The target is a bacterial CBS domain-containing protein: MDPKKTQIKDIMQAQVKTISAKTPIEAAAQMMYEQKVSSLIIEPVDERDSFGILTRKDVIEALIIDRMLEFPQLVEDVMSKPAITASGNLSIENCLKLMRMAGTRRLPVVDGTKLTGIISNTDIFISYFRKS

Our starting binder is a nanobody, numbered sequentially along its chain: QVQLVESGGGLVQAGGSLRLSCAASGFTSSNLIFAWYRQAPGKEREWVAAIRLRTGSPRYADSVKGRFTISRDNAKNTVYLQMNSLKPEDTAVYYCNVDAKRIYEGWKEYWGQGTQVTVSA

Backbone model:
């Protein structure tokens, strides 16, 4: 793999799980568990809106540490929005730099406004060892 | 950066009213819970009331239910605590507190410097 040339669209997870911003956080946790995913994407409601992202860390902290004075919590209360996104055309090297700048190990991958996948540092790590 | 500035404290006779304000700036999200805490001399800080900014849904400690009302003005990024039927035991420094979910960094608490409320018998 050449990290300056290999594009993230070629190594990313194209099957992305999404969830409604209005979903209770407990249900989001259950979905992550059942679908075996570490993050869920919240799609923009229109062209003027941004993506959101919800991670396992966000969910577990909300359930165990952040009691929120007994307020009910929805995905929209816990997610990161706006999420920083990546173009599928980015090189691995530039994607890693973007992850470092954003302080995250995963980014939604978009083509214009269309969600096409999710890229993680695990995807990049695995691709480093691929010989073909 | 986040700043919280309380105002509206003062001296009032028992049975009177005061309105506290907490003006907030520097937030990057509307995903906030505002709370009022108070601390009387020699006592631990205690929670008084809270409001989720997005919905306006309020919560109150039992000791203030029916006497205090928390409200919001989203246009001014300001939360209010209307304190009616004040008692000498309400005497304390009142602190504004915000729990905010930060993008990619988890939750963080922010505190104001406090405003003194003194209720004379």
């Amino acid at each position: 793999m050449d990290p300056k040339k290999t594009q993230i669209k070629d190594i990313m997870q194209a099957q992305v799980k999404t969830i409604s911003a209005k979903t209770p956080i407990e249900a989001a946790a259950q979905m992550m568990y059942e679908q075996k995913v570490s993050s869920l994407i919240i799609e923009p409601v229109d062209e003027r809106d941004s993506f959101g992202i919800l991670t396992r860390k966000d969910v577990i902290e909300a359930l165990i540490i952040d009691r929120m004075l007994e307020f009910p919590q929805l995905v929209e209360d816990v997610m990161s929005k706006p999420a920083i996104t990546a173009s599928g055309n980015l090189s691995i090297e530039n994607c890693l730099k973007l992850m470092r700048m954003a302080g995250t190990r995963r980014l939604p991958v978009v083509d214009g406004t269309k969600l096409t996948g999710i890229i993680s540092n695990t995807d990049i790590f695995i691709s480093y060892f691929r010989k073909s | 950066q986040v700043q919280l500035v309380e105002s509206g404290g003062g001296l009032v006779q028992a049975g009177g009213s005061l309105r506290l304000s907490c003006a907030a700036s520097g937030f990057t999200s509307s995903n906030l819970i505002f709370a009022w805490y108070r601390q009387a001399p020699g006592k631990e800080r205690e929670w008084v009331a809270a409001i989720r900014l997005r919905t306006g849904s309020p919560r109150y400690a039992d000791s203030v239910k029916g006497r205090f009302t928390i409200s919001r003005d989203n246009a001014k990024n300001t939360v209010y605590l209307q304190m009616n039927s004040l008692k000498p035991e309400d005497t304390a420094v009142y602190y504004c507190n915000v729990d905010a979910k930060r993008i990619y960094e988890g939750w963080k608490e922010y505190w104001g410097q406090g405003t003194q409320v003194t209720v004379s018998a």

All structures and binding effects here are computed estimates that experiments would have to confirm.

Round one tries N31R+D99L, which is expected to weaken the complex greatly relative to the starting binder, our first reference. Binder N31, in CDR1, lies against target D77 and hydrogen-bonds to its backbone, while binder D99, in CDR3, just grazes target M68. The mutations add a positive charge and remove a negative one. The mutant has no reliable placement on the target, so we cannot say what the new side chains do.

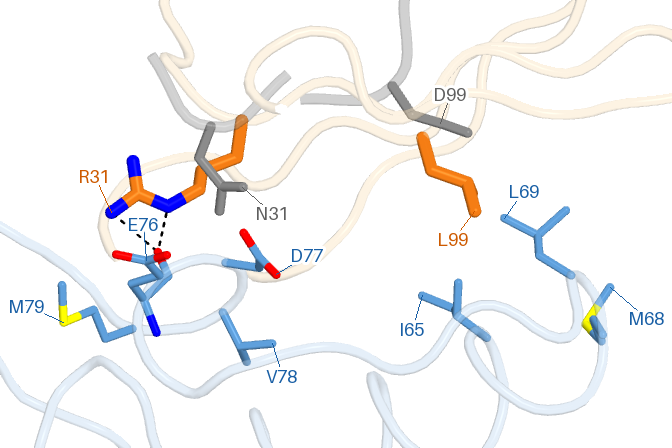
N31R+D99L near target M68, D77 and M79, with old side chains gray, new ones orange and target residues blue. Dashes in these pictures mark polar contacts in a single prediction; the description keeps to bonds found in a majority of the models.

Introduced in round two, I103N+W107A is a major predicted setback. In the binder's CDR3, I103 rests on target K81, and W107 covers target D66 and M68, with a hydrogen bond to the aspartate. Both mutations remove hydrophobic surface, which may be the cost, but the mutant's position is uncertain and we cannot divide the blame.

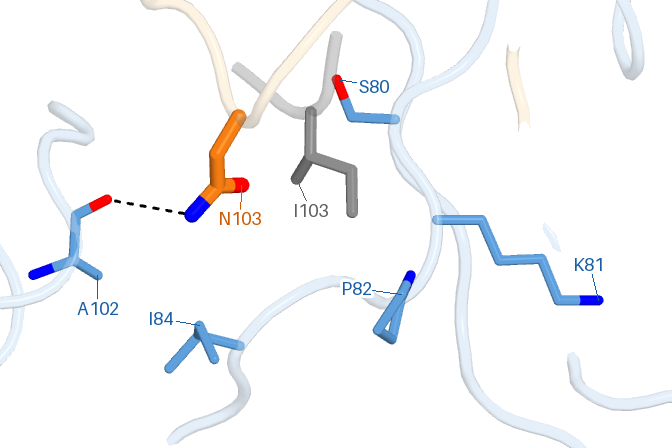
I103N beside target S80, K81 and P82.

Round three gives us I51D+K101R, classified by the prediction as strongly affinity-reducing. Binder K101, in CDR3, forms a salt bridge with target D58 and leans on target V78, while binder I51, in CDR2, only brushes target F71. No dependable pose emerges. Arginine keeps the charge but may fit poorly, and aspartate could unsettle a position that normally faces a nanobody's core.

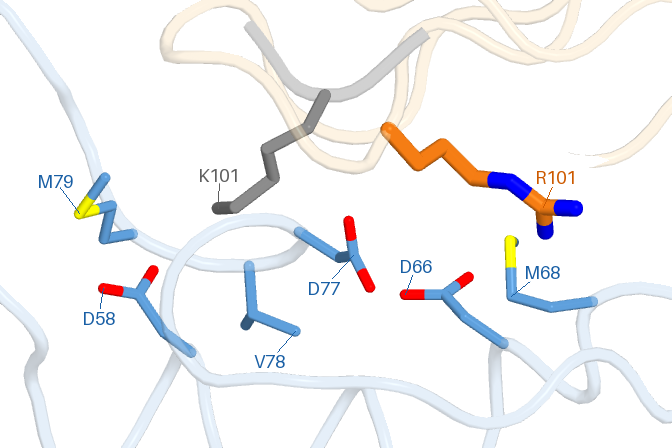
K101R laid onto the reference pose, near target D58, D77 and V78.

In round four, the binder with A50G+R52K+G106H+W107Q is predicted to fall far short of the reference. In the binder's CDR2, A50 and R52 both sit against target F71, and the arginine also pairs with target D77. Binder G106 has no lasting contact. Losing a methyl, a flat guanidinium and the tryptophan ring plausibly thins the packing, though we have no trustworthy structure to check.

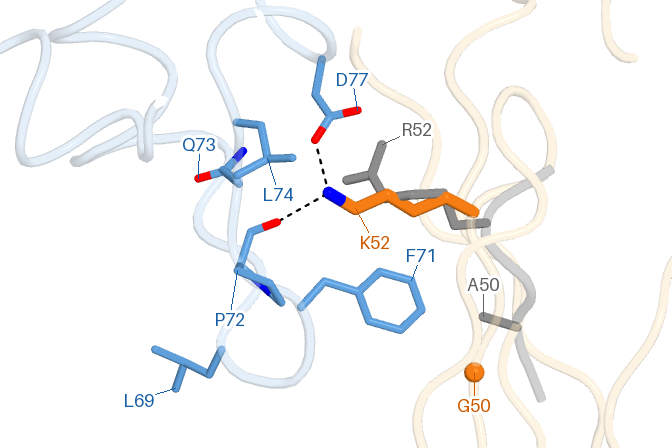
R52K+A50G near target F71, P72 and D77.

Round five's change, R54Y+S57T+R59H+Y104D, hurts predicted binding. The binder's CDR2 offers R54 to target E76 and D77 as a salt-bridge partner, and sets S57 and R59 against target F71. Its CDR3 nestles Y104 among target I53, S80, I84 and T104, with hydrogen bonds to the serine and the I84 backbone. The new contacts are unresolved, but tyrosine cannot keep those salt bridges, and aspartate seems ill suited to a partly hydrophobic niche.

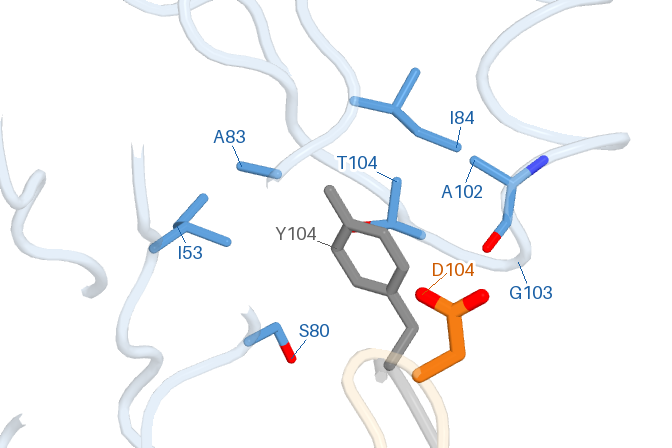
Y104D laid onto the reference pose, among target I53, S80, I84 and T104.

For round six we look at K101R+Y104F, and the predicted call is sharply reduced binding. Both look conservative, yet the binder no longer settles convincingly. Phenylalanine lacks the hydroxyl that presumably bonds to the backbone of target I84. However, K101R has now appeared in two losing combinations, so either mutation could be responsible.

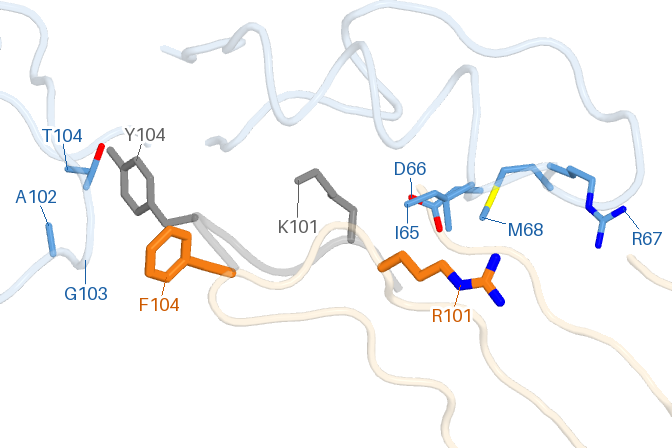
Y104F+K101R laid onto the reference pose, with target D66, M68 and T104.

In round seven, note that I33R+I51L+R54L+D99Y is expected to weaken the complex severely. Binder I33, in CDR1, touches target M68 and F71, two greasy side chains that would probably be poor company for arginine. R54L also gives up the charge facing target E76 and D77. With no credible pose, these remain possible explanations.

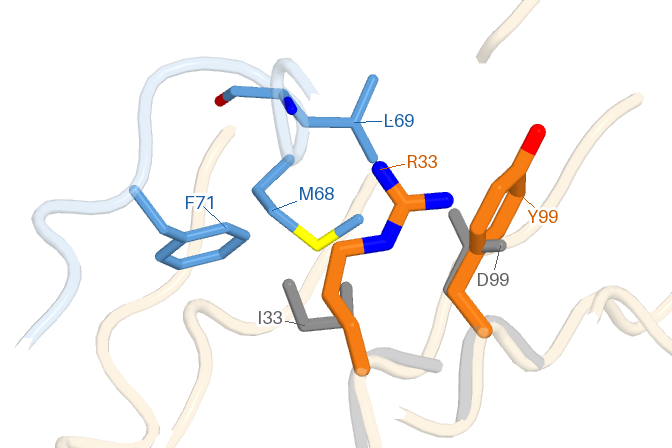
I33R+D99Y laid onto the reference pose, beside target M68, L69 and F71.

Introduced in round eight, A50F+I51W is a large setback for modelled binding. The binder's small A50 already reaches target F71, and its neighbour I51 skims the same ring. Two bulky aromatics may crowd that spot or distort CDR2, although their actual placement is unclear.

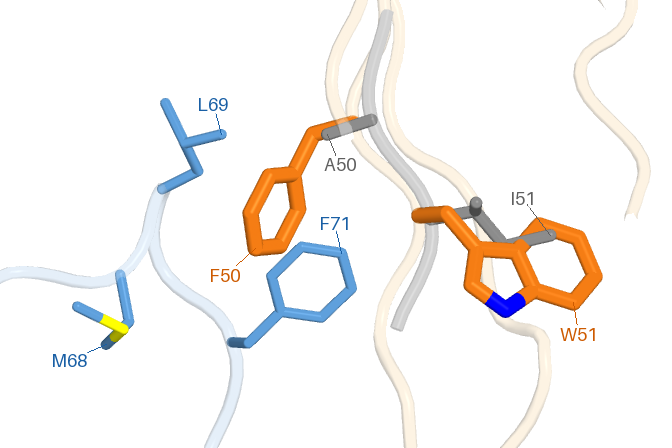
A50F+I51W laid onto the reference pose, beside target M68, L69 and F71.

Round nine's mutant, I51V+R59K+K101N+I103P, is computed to be strongly affinity-reducing. It removes the charge that pairs with target D58, alters two side chains near target F71, and puts proline opposite target K81, where it could constrain CDR3. We get no firm geometry to separate these effects, and the starting binder remains the reference.

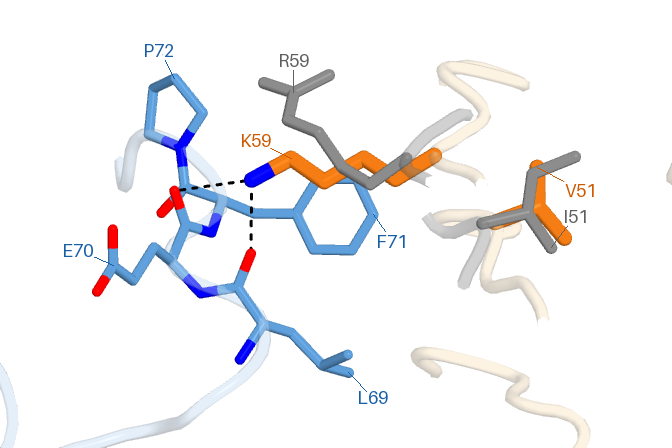
R59K+I51V near target E70, F71 and P72.

In round ten, the binder with S29T+I103N is predicted to outbind the reference. Binder position 29, in CDR1, makes no steady contact before or after. At 103, isoleucine simply rests on target K81, whereas asparagine touches target S80 and K81 and hydrogen-bonds to the backbone of target K81 and P82. An amide suits exposed loop backbone, so it is the likelier contributor, though it is not tested alone and it lost alongside W107A. We carry both mutations forward.

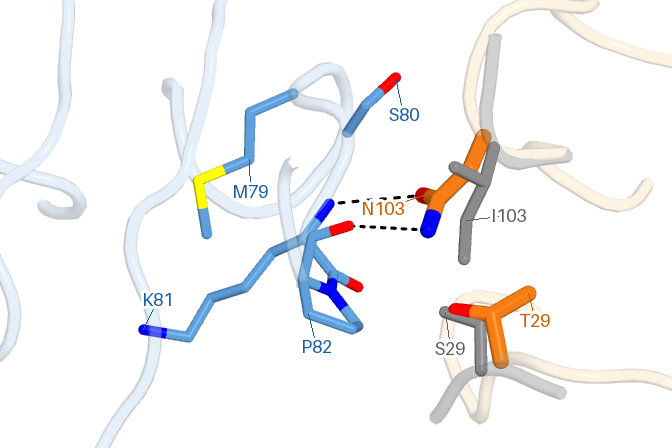
I103N+S29T with target M79, S80, K81 and P82.

Round eleven's R54Y+R59F change badly hurts predicted binding against this new reference. Two binder arginines become aromatics, one facing target E76 and D77, the other target F71. No clear pose results. Stripping positive charge from CDR2 may be costly beside such an acidic surface.

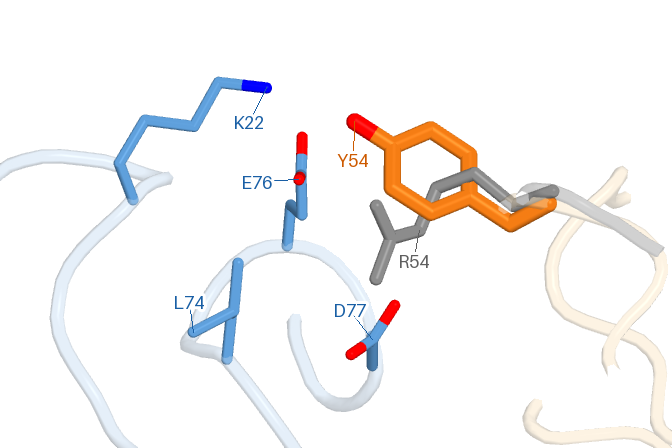
R54Y laid onto the reference pose, near target K22, L74, E76 and D77.

We look at S57T+N103R in round twelve, and the prediction is much weaker binding. Threonine adds a branch beside target F71, and arginine replaces the short amide bonded to target K81 and P82. Arginine may be too long for those backbone bonds and unwelcome near a lysine, but the modelled complex is too uncertain to tell.

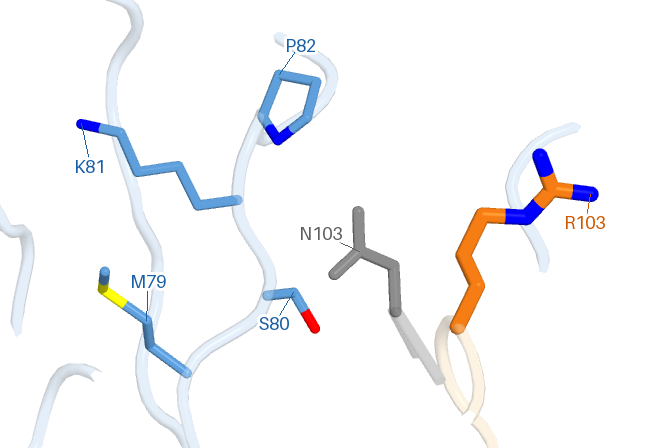
N103R beside target S80, K81 and P82.

Round thirteen brings R54F+Y104D, expected to weaken the complex substantially. As in round five, the binder loses both a charge facing target E76 and D77 and the ring lodged against target I53 and I84. Again it cannot be placed with confidence, and either loss could matter.

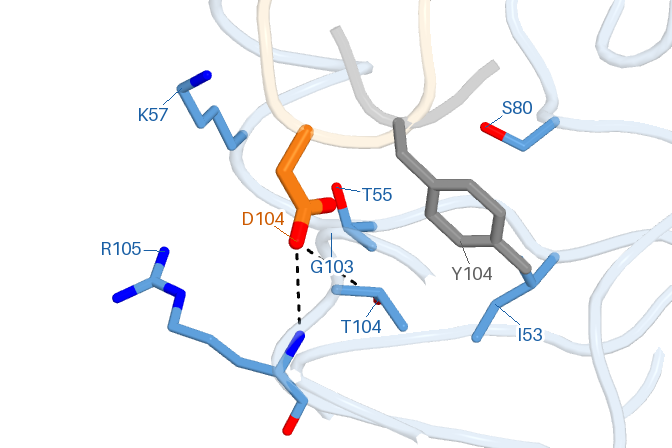
Y104D with target I53, K57, S80 and T104.

Introduced into the current reference in round fourteen, N31R+D99L is a predicted improvement. Binder position 31 moves its hydrogen bond from the backbone of target D77 to that of M79. At binder position 99, an aspartate against target M68 becomes a leucine against target I65, plausibly a better hydrophobic match. Elsewhere, binder R52 gains a hydrogen bond to target Q73, and binder R59 one to the backbone of target E70, while some contacts lapse, including binder R54's packing against target E76.

This same pair loses heavily in round one. Only S29T+I103N distinguishes the backgrounds, so perhaps a better-anchored CDR3 lets the new side chains find partners. Both mutations join the reference.

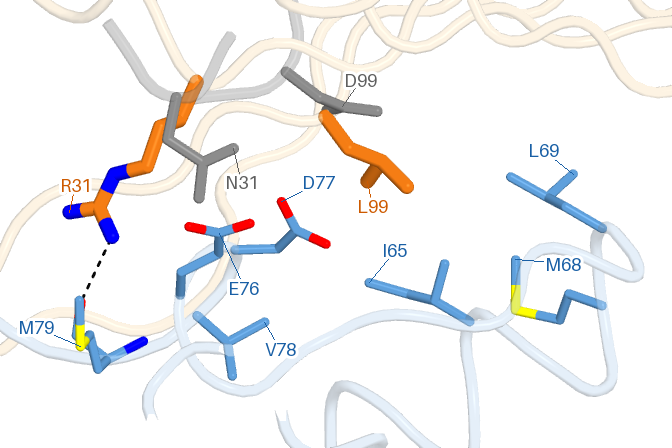
N31R+D99L near target I65, M68, D77 and M79.

Round fifteen's mutant is R59L+Y104R, and its predicted class is strongly affinity-reducing. The leucine still touches target F71 but cannot bond to the backbone of target E70. The arginine hydrogen-bonds to target T104, yet gives up the tyrosine's packing and its bonds to target S80 and I84. The whole binder shifts, and its framework W47 leaves target L69. Apparently the new polar contact is poor compensation.

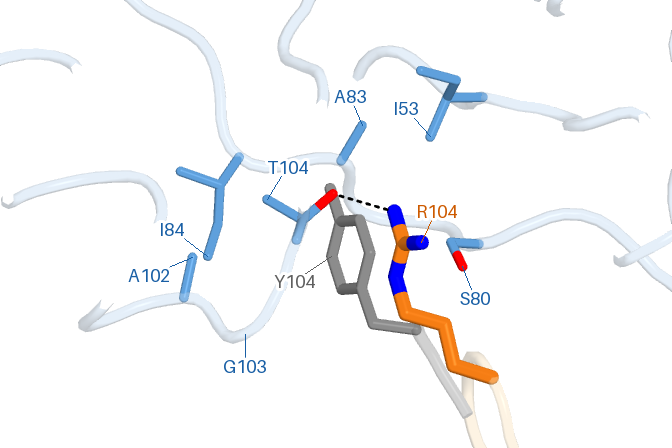
Y104R among target I53, S80, I84 and T104.

In round sixteen, the binder with R31N+N103Y is predicted to trail the reference by a wide margin. Binder position 31 returns from the backbone of target M79 to that of D77. The tyrosine lies against target S80 and P82 but loses the hydrogen bond to target K81. That suggests backbone bonding matters more than bulk here, although the reversion may share the blame.

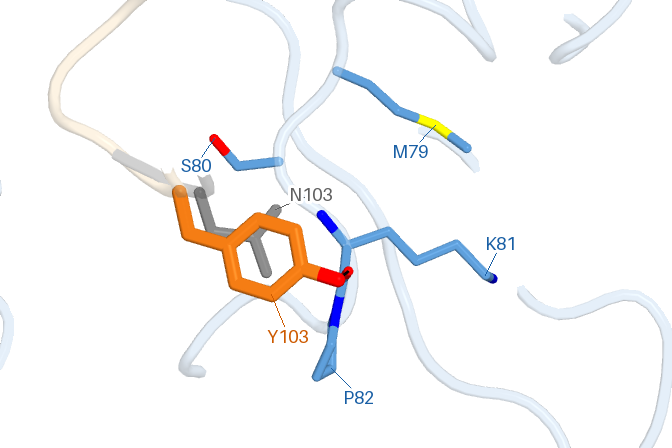
N103Y beside target S80, K81 and P82.

Round seventeen's change, S30D+P58A+R102G+W107A, helps predicted binding. Binder position 30 stays out of steady contact, while the new A58 and G102 come just within reach of target F71 and S80, respectively. Binder W107, by now lying on target E61, I65 and V78, becomes an alanine that merely grazes target D66.

These local contacts do not explain the gain. Perhaps the loops settle differently: binder R31 adds packing on target D77 and a bond to the backbone of target K81, and binder I33 regains target M68, though binder R52 lets go of target Q73. W107A belongs to a losing pair in round two, so we credit only the combination, and keep all four.

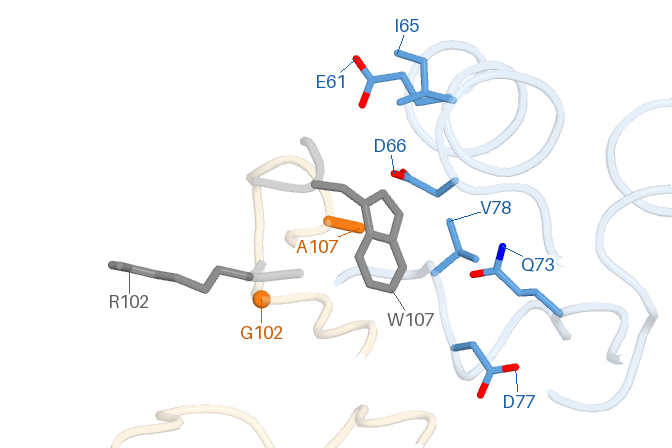
W107A+R102G with target E61, I65, D66 and V78.

For round eighteen we look at K101N+N103D, and the predicted call is greatly reduced binding. The new asparagine stays against target D77 and V78 but loses the salt bridge to target D58. The aspartate bonds to target S80 through its own backbone, while the bond to the backbone of target K81 disappears, probably because a carboxylate cannot donate it. Binder R31 also slips off target D77. We keep neither mutation.

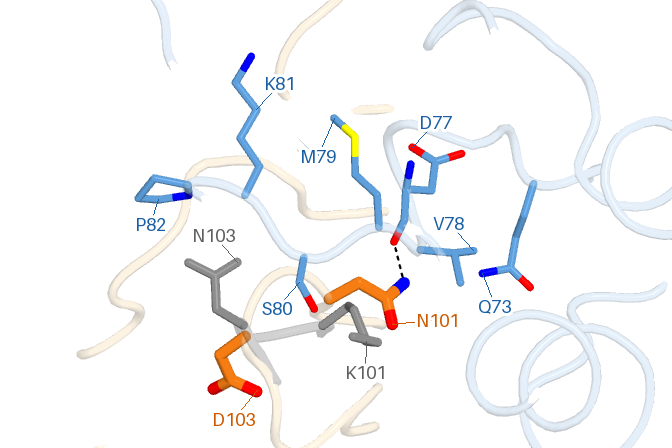
K101N+N103D near target D77, V78, S80 and K81.

The best design overall is therefore round seventeen's, carrying S29T+S30D+N31R+P58A+D99L+R102G+I103N+W107A. Its interface is modelled with confidence, and it is predicted to bind far better than the starting nanobody.

Here is its sequence: QVQLVESGGGLVQAGGSLRLSCAASGFTTDRLIFAWYRQAPGKEREWVAAIRLRTGSARYADSVKGRFTISRDNAKNTVYLQMNSLKPEDTAVYYCNVLAKGNYEGAKEYWGQGTQVTVSA

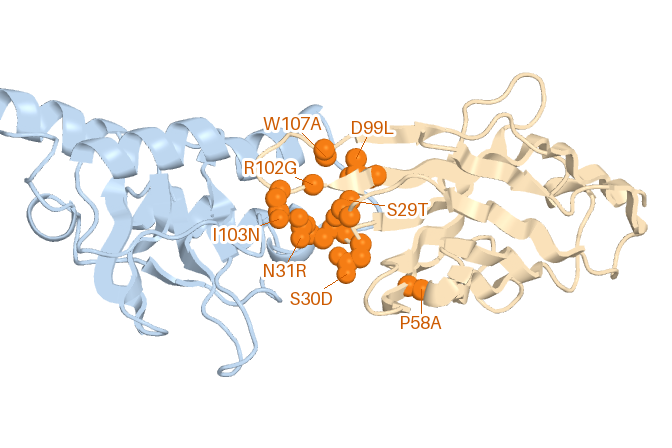
The whole final complex, with the target pale blue, the binder pale orange and side chains that differ from the start as orange spheres.

So what does this target want? Every round changes several residues, so preferences at single positions are inferences. In the binder's CDR3, the predictions favor lysine at 101 to pair with target D58, asparagine at 103 to bond to the backbone of target K81, and tyrosine at 104 to fill the niche around target I53 and I84. Once S29T+I103N is present, they also favor arginine at 31, reaching the backbone of target M79 and K81, together with leucine at 99, ending up against target D66 and M68.

Around target F71, the favored binder keeps a hydrophobic I33, a small A50, and arginines at 52 and 59, which also engage target D77 and the backbone of target E70. Tryptophan at binder position 107 is dispensable in that setting. The predictions argue against combinations that crowd target F71, strip positive charge from CDR2, or replace the binder's K101, N103 or Y104. They also favor retesting a rejected combination once the rest of the binder has changed.